Substitutions in an antibody Fv against the Giardia activator of Hsp90 ATPase

The antibody covers a patch on the activator of Hsp90 ATPase from Giardia intestinalis that centres on a beta strand and spreads onto nearby helices and loops. Acidic side chains cluster on one side, while a lysine and an arginine lie toward the other. All structures and binding outcomes described here are computed predictions, with none measured.

Target sequence, possibly a single domain of the protein: MASPSAHNINGWHWSEKDFTDWAIAEIKKRLTFQHMLSGTEAIDVSVTEAKGEAFKNVRKGKLRSSYDFKIKMNVTYKAADKEPLEGTAVLEPFCDTEPEDWEFIFKVTDPSRYNSDLVGEARKAITSAPFLERMKEWCKVYEEIVE

Starting antibody: VH: EVQLVESGGGLVQPGGSLRLSCAASGFTIIQYSMNWVRQAPGKGLEWVGEIRSNAVSFTTHYAESVKGRFTISRDDSKNSLYLQMNSLKTEDTAVYYCARAEERLRFDSVSLDGFDPWGQGTTVTVSS VL: DIVMTQTPLSLSVTPGQPASISCKSSQSLVIRRERMRLNWVLQKPGQSPQRLIYEASKRASGVPDRFSGSGSGTDFTLKISRVEAEDVGVYYCMQTLKLITFGQGTKLEIK

Structure prediction before any mutation:
């Protein structure tokens, strides 16, 4: 939701421009992936929900990009000759601070239905996936939008 | 029902050793940081230490007051947490609680959501 | 280590009156403007501790709405709008951002 007041940089006024729909689409793009591990192991990741907002505004003559999201993902751990293991990942916050402040929770769904060694292997594999790298790429693309 | 039950407390002489156990039911500990907290008679809560999940390589941390004397371990296949206490001192006399914490994985660290649930506690008395 | 300091350490309240407990941390507990790794824990007489408030302001399941938490950065407050007899016990603030540390506890008694 943009304010009607504006500073004029590149056609901007005192208003904020709302990039939320773009941000969600790009989040879904960046966090839909398969991560291949050694042998036949793989992690499939997809976004189930991305809630939040992204805005650009002008402060002191400079374009500022802000964002704040909670991102829920499905994760599937696969290995040859093993039962697929389902889990979830939640990235919260994903916001315009240092990347070191972003937090992840990884959970195996119904872990008691699996052998505990399999749950442990899956959790280790999930934490090796390139979530941070992909979200840093999202940040780079977002910063480069200047309209 | 999600529960934690401690056992293994008792009376021990200074310099002695004792091993506490914590059994979880209603959930599996494999996805959590497991913690020990103690409370000396008439005193407040004191964090003893933690052992994190395998996702962060079972990293352990200890309060300075117990470092080098206490060892935390876990057996995820038995859904159990342990505290080995060596070189016990009279100031180690306390009720010992185990507690579960959700892990939040940060880039270079881990933070926790707080403790839920707590166990019922087991009493350790260190005296002559 | 992050040091947690509670005031007061002891509190005597007439039933039906409000109570307020302060907790100060030696470092900021903020993850995001609205999210902080600060918890309040209640230990009722003869019982194990139990979670009361998490993320500085959110009530745990089953906690009455007369309990509220507030604060940001390094300064936090737990308020009870109308103290009842069942509220007696020791209240601890607890940080979980970097390892775990507790405040000293505040003992709440009924006059």
């Amino acid at each position: 939701m943009a304010s009607p007041s504006a500073h004029n940089i590149n056609g901007w006024h005192w208003s904020e421009k709302d990039f939320t729909d773009w941000a969600i689409a790009e989040i879904k793009k960046r966090l839909t992936f398969q991560h291949m591990l050694s042998g036949t192991e793989a992690i499939d990741v997809s976004v189930t929900e991305a809630k939040g907002e992204a805005f650009k505004n002008v402060r002191k003559g400079k374009l500022r990009s802000s964002y704040d999201f909670k991102i829920k993902m499905n994760v599937t751990y696969k290995a040859a000759d093993k039962e697929p293991l389902e889990g979830t990942a939640v990235l919260e916050p994903f916001c315009d601070t240092e990347p070191e402040d972003w937090e992840f929770i990884f959970k195996v769904t119904d872990p008691s239905r699996y052998n505990s060694d399999l749950v442990g292997e899956a959790r280790k594999a999930i934490t090796s996936a390139p979530f941070l790298e992909r979200m840093k790429e999202w940040c780079k693309v977002y910063e480069e939008i200047v309209e | 029902e999600v529960q934690l039950v401690e056992s293994g407390g008792g009376l021990v002489q200074p310099g002695g050793s004792l091993r506490l156990s914590c059994a979880a039911s209603g959930f599996t500990i494999i996805q959590y940081s497991m913690n020990w907290v103690r409370q000396a008679p008439g005193k407040g809560l004191e964090w003893v230490g933690e052992i994190r999940s395998n996702a962060v390589s079972f990293t352990t941390h200890y309060a300075e007051s117990v470092k080098g004397r206490f060892t935390i371990s876990r057996d995820d296949s038995k859904n159990s947490l342990y505290l080995q206490m060596n070189s016990l001192k009279t100031e180690d006399t306390a009720v010992y609680y185990c507690a579960r914490a959700e892990e939040r994985l940060r880039f270079d660290s881990v933070s926790l959501d707080g403790f839920d649930p707590w166990g019922q506690g087991t009493t350790v008395t260190v005296s002559s | 280590d992050i040091v947690m300091t509670q005031t007061p350490l002891s509190l005597s309240v007439t039933p039906g009156q409000p109570a307020s407990i302060s907790c100060k941390s030696s470092q900021s507990l903020v993850i995001r403007r609205e999210r902080m790794r600060l918890n309040w824990v209640l230990q009722k007489p003869g019982q194990s501790p139990q979670r009361l408030i998490y993320e500085a302001s959110k009530r745990a399941s089953g906690v009455p709405d007369r309990f509220s938490g507030s604060g940001s950065g390094t300064d936090f407050t737990l308020k009870i709008s109308r103290v009842e007899a069942e509220d007696v016990g020791v209240y601890y603030c607890m940080q979980t951002l970097k390892l775990i540390t507790f405040g000293q506890g505040t003992k709440l008694e009924i006059k």

Numbering is sequential along each chain and follows no antibody scheme. At the start, heavy-chain CDR3 lies against the target strand running from E103 to V108. Heavy-chain CDR1 and CDR2 reach target residues between K107 and R123, and light-chain CDR1 faces the acidic side. Each mutant is made from, and compared with, the incumbent, the best design so far.

Light-chain I31->F is predicted to impair binding severely. The isoleucine rests against target P93 and E103, whereas the mutant cannot be placed reliably on the target. The rigid ring may be hard to accommodate in this setting, but there are no dependable new contacts to confirm that. The starting design remains the incumbent.

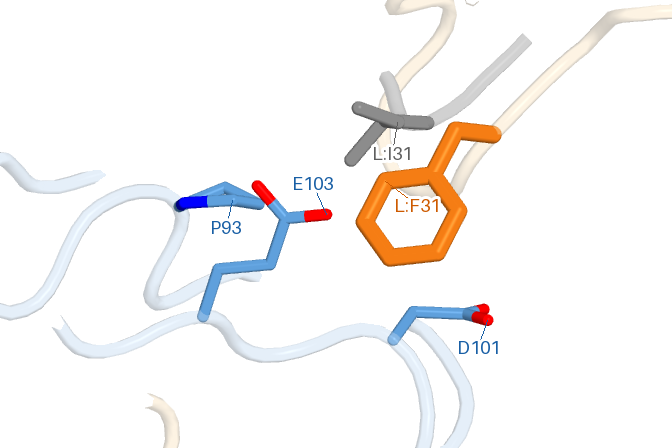
Light-chain I31->F laid onto the earlier design's pose, with the old side chain gray, the new one orange and target P93, D101 and E103 blue. Only one of the repeated predictions is pictured each time, with dashes for its possible hydrogen bonds; the text goes by what most predictions agree on, which may be fewer bonds.

With heavy-chain L105->F, predicted affinity increases. Both residues lie against target F104 and share a backbone hydrogen bond with it, but the ring reaches target T127 where leucine touched F106. A broader side chain may bridge strand and helix better. Elsewhere, heavy-chain R106 gains a hydrogen bond to the backbone of target E100, while heavy-chain S53 and N54 lose hydrogen bonds and light-chain R32 loses its salt bridge to target D68. This mutant becomes the incumbent.

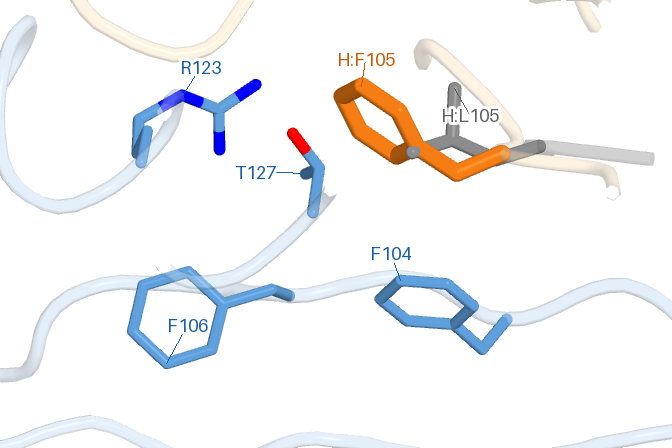
Heavy-chain L105->F with target F104, F106, R123 and T127.

Heavy-chain E102->L is strongly disfavored by the calculation. Leucine preserves the contact with target I105 but cannot replace the glutamate's salt bridge to K107, and heavy-chain Y32 also loses its hold on that lysine. The carboxylate probably both offsets the lysine's charge and positions it for the tyrosine. The glutamate stays.

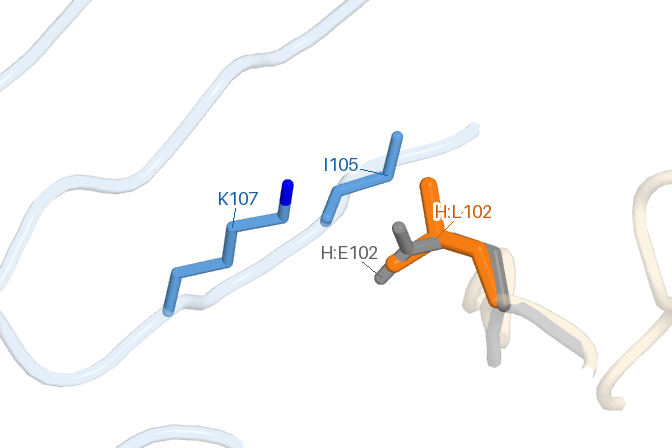
Heavy-chain E102->L with target I105 and K107.

For heavy-chain F105->R, predicted affinity decreases sharply. The incumbent's ring sits against target F104 and T127, while the arginine mutant yields no trustworthy binding arrangement. A plausible reason is the cost of stripping water from a charged group at a site that accommodates the nonpolar leucine and phenylalanine. The incumbent is unchanged.

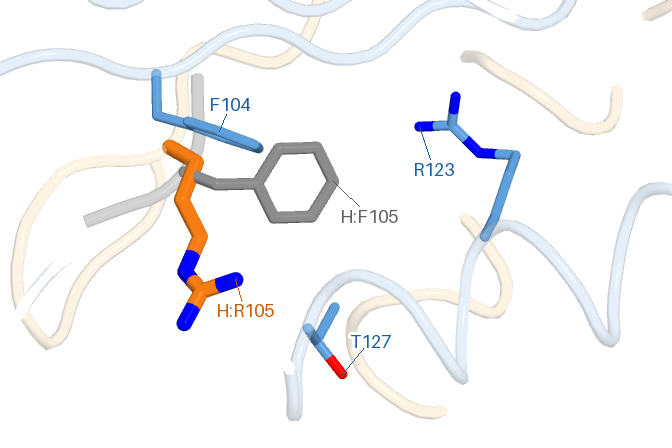
Heavy-chain F105->R with target F104, R123 and T127.

Heavy-chain F105->L together with light-chain R35->K is predicted to impair binding greatly. Leucine keeps the backbone hydrogen bond to target F104 but no longer reaches T127. Lysine keeps the arginine's salt bridge to target E103 but gives up P93, and heavy-chain F107 separates from target P99 and K136. The earlier comparison of leucine with phenylalanine suggests that the reversal contributes, though its share cannot be separated from the lysine's. Neither substitution is kept.

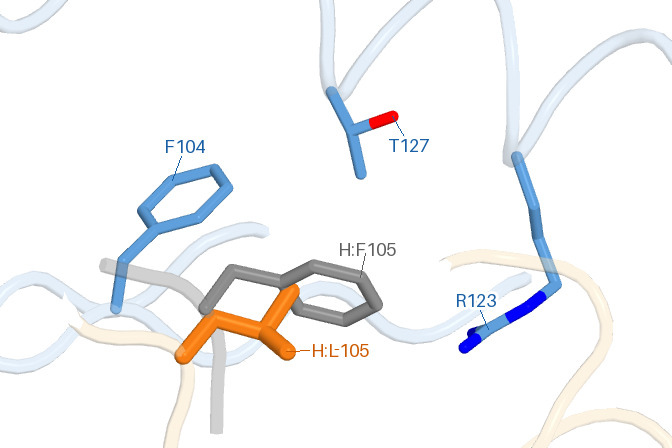
Heavy-chain F105->L with target F104, R123 and T127.

Heavy-chain N54->P leaves predicted affinity about the same. In the incumbent the asparagine only grazes target G120, and proline makes similarly faint contact with G120 and K124, so there may be little to lose here. Heavy-chain F107 again parts from target P99 and K136, which suggests that this loss need not be costly. The incumbent keeps its asparagine.

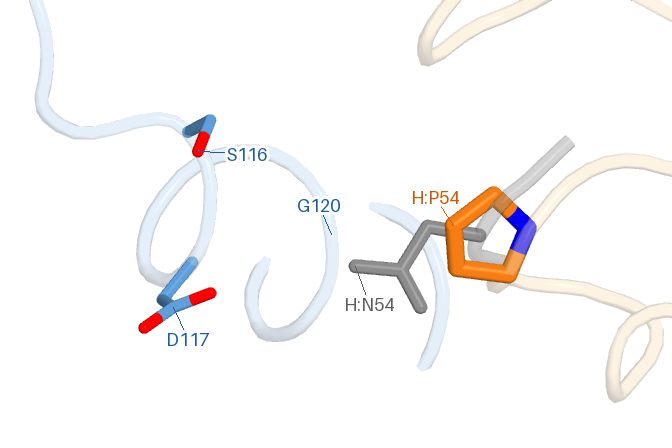
Heavy-chain N54->P with target S116, D117 and G120.

Light-chain I31->Y is neither favored nor disfavored by the calculation. The isoleucine now just skims target D101 and E103. Tyrosine settles more fully against E103, but light-chain R32 and R35 lose contact with target T97 and P93, respectively. The gain and the losses may cancel, and the substitution is not carried forward.

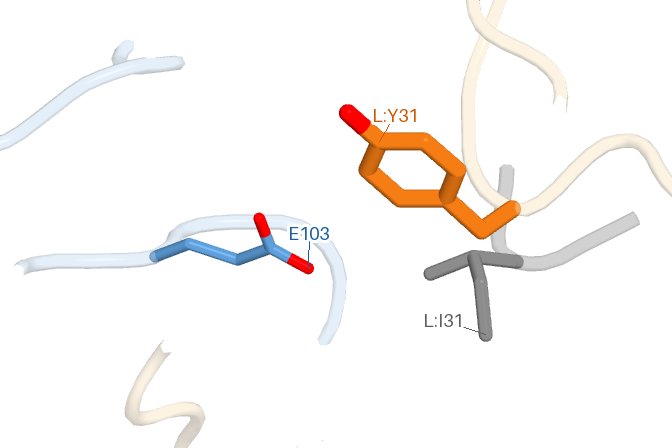
Light-chain I31->Y with target E103.

Heavy-chain A55->Q brings a large decrease in predicted affinity. Alanine sits against target R123, and glutamine adds a hydrogen bond to that arginine and extends to target T127. However, heavy-chain F105 loses its own contact with T127. The longer side chain appears to compete with the ring for space, showing how a new hydrogen bond can come at a neighbour's expense. Alanine is retained.

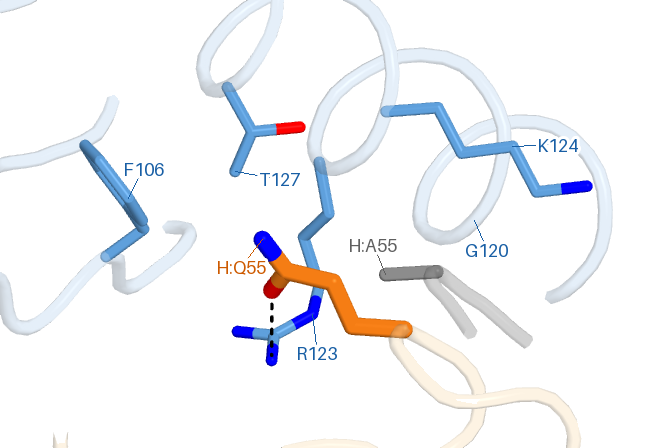
Heavy-chain A55->Q with target F106, G120, R123, K124 and T127.

The mutant combining heavy-chain Q31->R and light-chain R37->N is heavily disfavored by the calculation. In the incumbent, the glutamine nestles among target K107, V108, P111 and R123 and hydrogen-bonds to the V108 backbone, while the light-chain arginine pairs with target E103. The mutant's position on the target is too uncertain to interpret. Adding positive charge beside basic residues could hurt, as could removing a salt bridge, and neither is tested alone. Both substitutions are dropped.

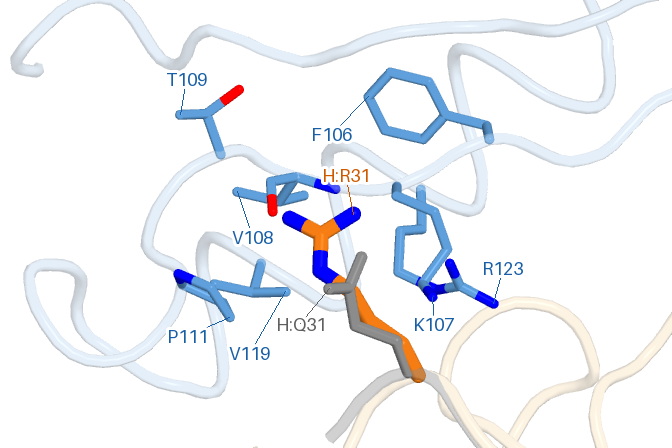
Heavy-chain Q31->R laid onto the earlier design's pose, among target residues including K107, V108, P111 and R123.

Heavy-chain R106->L is predicted to impair binding severely. Arginine forms salt bridges with target D101 and E103 and donates a hydrogen bond to the E100 backbone. Leucine still touches target E103 but can supply none of these polar interactions. This acidic patch seems to need a complementary charge as well as bulk, and the incumbent stands.

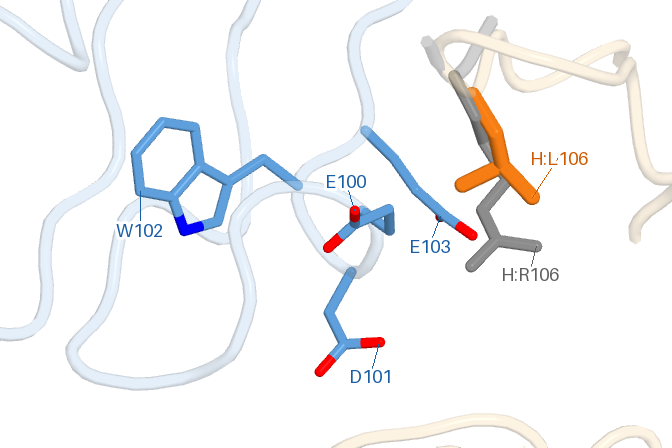
Heavy-chain R106->L with target E100, D101, W102 and E103.

With heavy-chain S53->Q, predicted affinity decreases steeply. Both side chains merely brush target R123, so the direct contacts explain little. Nearby, the salt bridges from heavy-chain E103 to target R123 and from heavy-chain R104 to target E103 disappear. The larger residue may disturb the adjacent CDR3 loop. Serine stays.

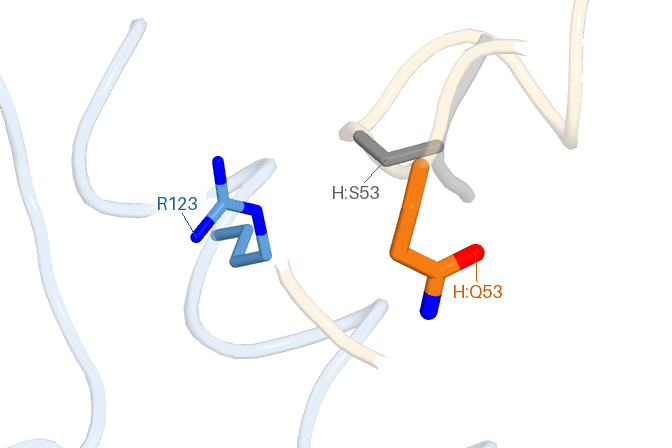
Heavy-chain S53->Q with target R123.

Heavy-chain F107->I paired with light-chain R37->M is disfavored by the calculation. Phenylalanine spreads across target P99, E100, W102, L132, E133 and K136, of which isoleucine retains only P99 and L132. Methionine makes no lasting contact in place of the arginine's salt bridge to target E103. Heavy-chain R106 also loses its bonds to target E100 and D101. Reduced coverage, lost charge or both could be responsible, and neither substitution is adopted.

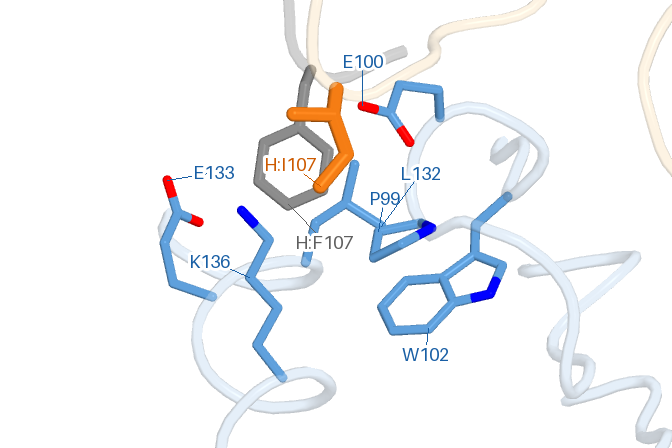
Heavy-chain F107->I with target P99, E100, W102, L132, E133 and K136.

Heavy-chain E103->R is predicted to impair binding. The glutamate forms a salt bridge with target R123, whereas the arginine lies against target E100 with the antibody docked differently. Reversing the charge probably turns attraction to R123 into repulsion, although the altered pose makes a single cause hard to assign. The incumbent keeps its glutamate.

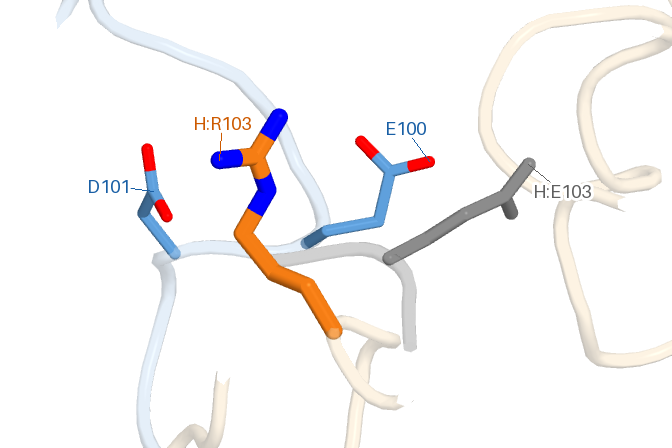
Heavy-chain E103->R with target E100 and D101, the old binder laid onto the new pose.

For heavy-chain E102->W, predicted affinity decreases greatly. Glutamate touches target I105 and pairs with K107, but no credible complex emerges with tryptophan. Its bulk may be an obstacle, yet the smaller leucine also fares badly here, so loss of the negative charge is the simplest shared explanation. The mutant is set aside.

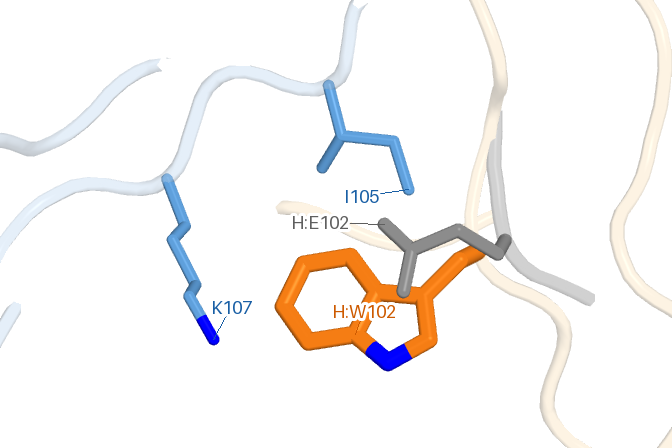
Heavy-chain E102->W with target I105 and K107.

Heavy-chain S33->A together with light-chain R32->S is predicted to improve binding. Heavy-chain position 33 has no persistent contact with the target before or after. The light-chain arginine lies across target P93, C95, T97 and D101, while serine only grazes P93, and light-chain R35 gains a hydrogen bond to the target E92 backbone. The shorter side chain might let its loop settle, or alanine might help within the antibody, but the contacts do not decide the matter. The new incumbent carries both substitutions.

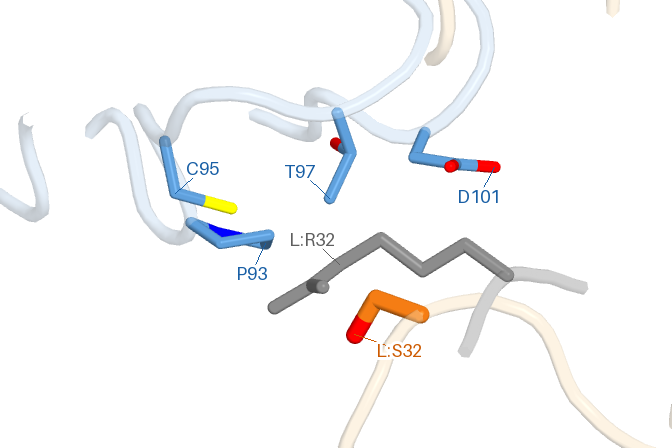
Light-chain R32->S with target P93, C95, T97 and D101.

Light-chain I31->F, made on this incumbent, is favored by the calculation. Isoleucine has only glancing contact with target D101 and E103, whereas the ring rests against E103. Heavy-chain F107 gains contact with target W102 and heavy-chain N54 hydrogen-bonds to the target G120 backbone, although light-chain R35 loses its new hydrogen bond. The same substitution is strongly disfavored in the starting design, so its effect depends on the surrounding sequence. The neighbouring serine may leave room for the ring, but the heavy-chain changes could also matter. This mutant becomes the incumbent.

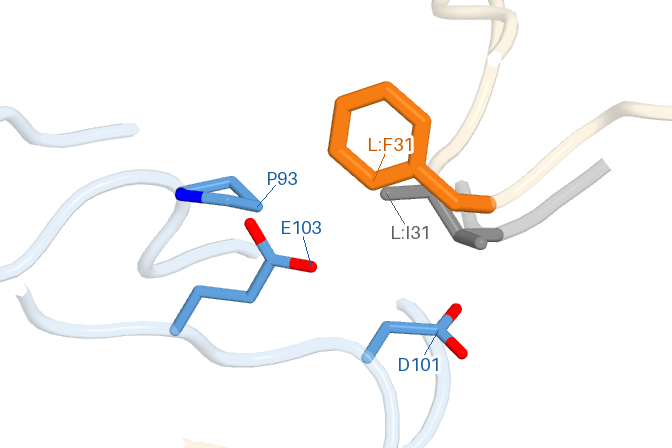
Light-chain I31->F with target P93, D101 and E103.

That incumbent is the best design overall, carrying heavy-chain S33->A and L105->F with light-chain I31->F and R32->S. Its interface is modelled with confidence, and it is predicted to bind far better than the starting antibody.

Final sequence: VH: EVQLVESGGGLVQPGGSLRLSCAASGFTIIQYAMNWVRQAPGKGLEWVGEIRSNAVSFTTHYAESVKGRFTISRDDSKNSLYLQMNSLKTEDTAVYYCARAEERFRFDSVSLDGFDPWGQGTTVTVSS VL: DIVMTQTPLSLSVTPGQPASISCKSSQSLVFSRERMRLNWVLQKPGQSPQRLIYEASKRASGVPDRFSGSGSGTDFTLKISRVEAEDVGVYYCMQTLKLITFGQGTKLEIK

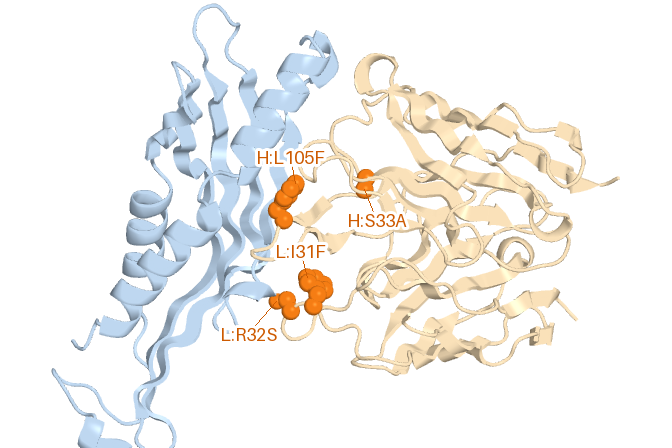
The whole final complex, with the target pale blue, the binder pale orange and the side chains that differ from the start as orange spheres.

Against this target, the predictions favor an interface carried by heavy-chain CDR3, with charges matched locally. Heavy-chain E102 and E103 supply acids for target K107 and R123, while heavy-chain R106 supplies a base for target D101 and E103. Phenylalanine is the preferred residue of those tried at heavy-chain 105, where it spans target F104 and T127. Heavy-chain F107, with its broad ring, heavy-chain Q31, with its hydrogen-bonding amide, and the positive light-chain R37 also look worth keeping, though their evidence comes from paired substitutions.

Around this core, the calculation favors small residues at heavy-chain 53 and 55 and tolerates proline at 54. It favors phenylalanine at light-chain 31 once light-chain S32 and heavy-chain A33 and F105 are present. The predictions argue against removing or reversing the paired charges, placing arginine at heavy-chain 105, and enlarging a CDR2 side chain at the expense of the contacts that heavy-chain CDR3 already makes.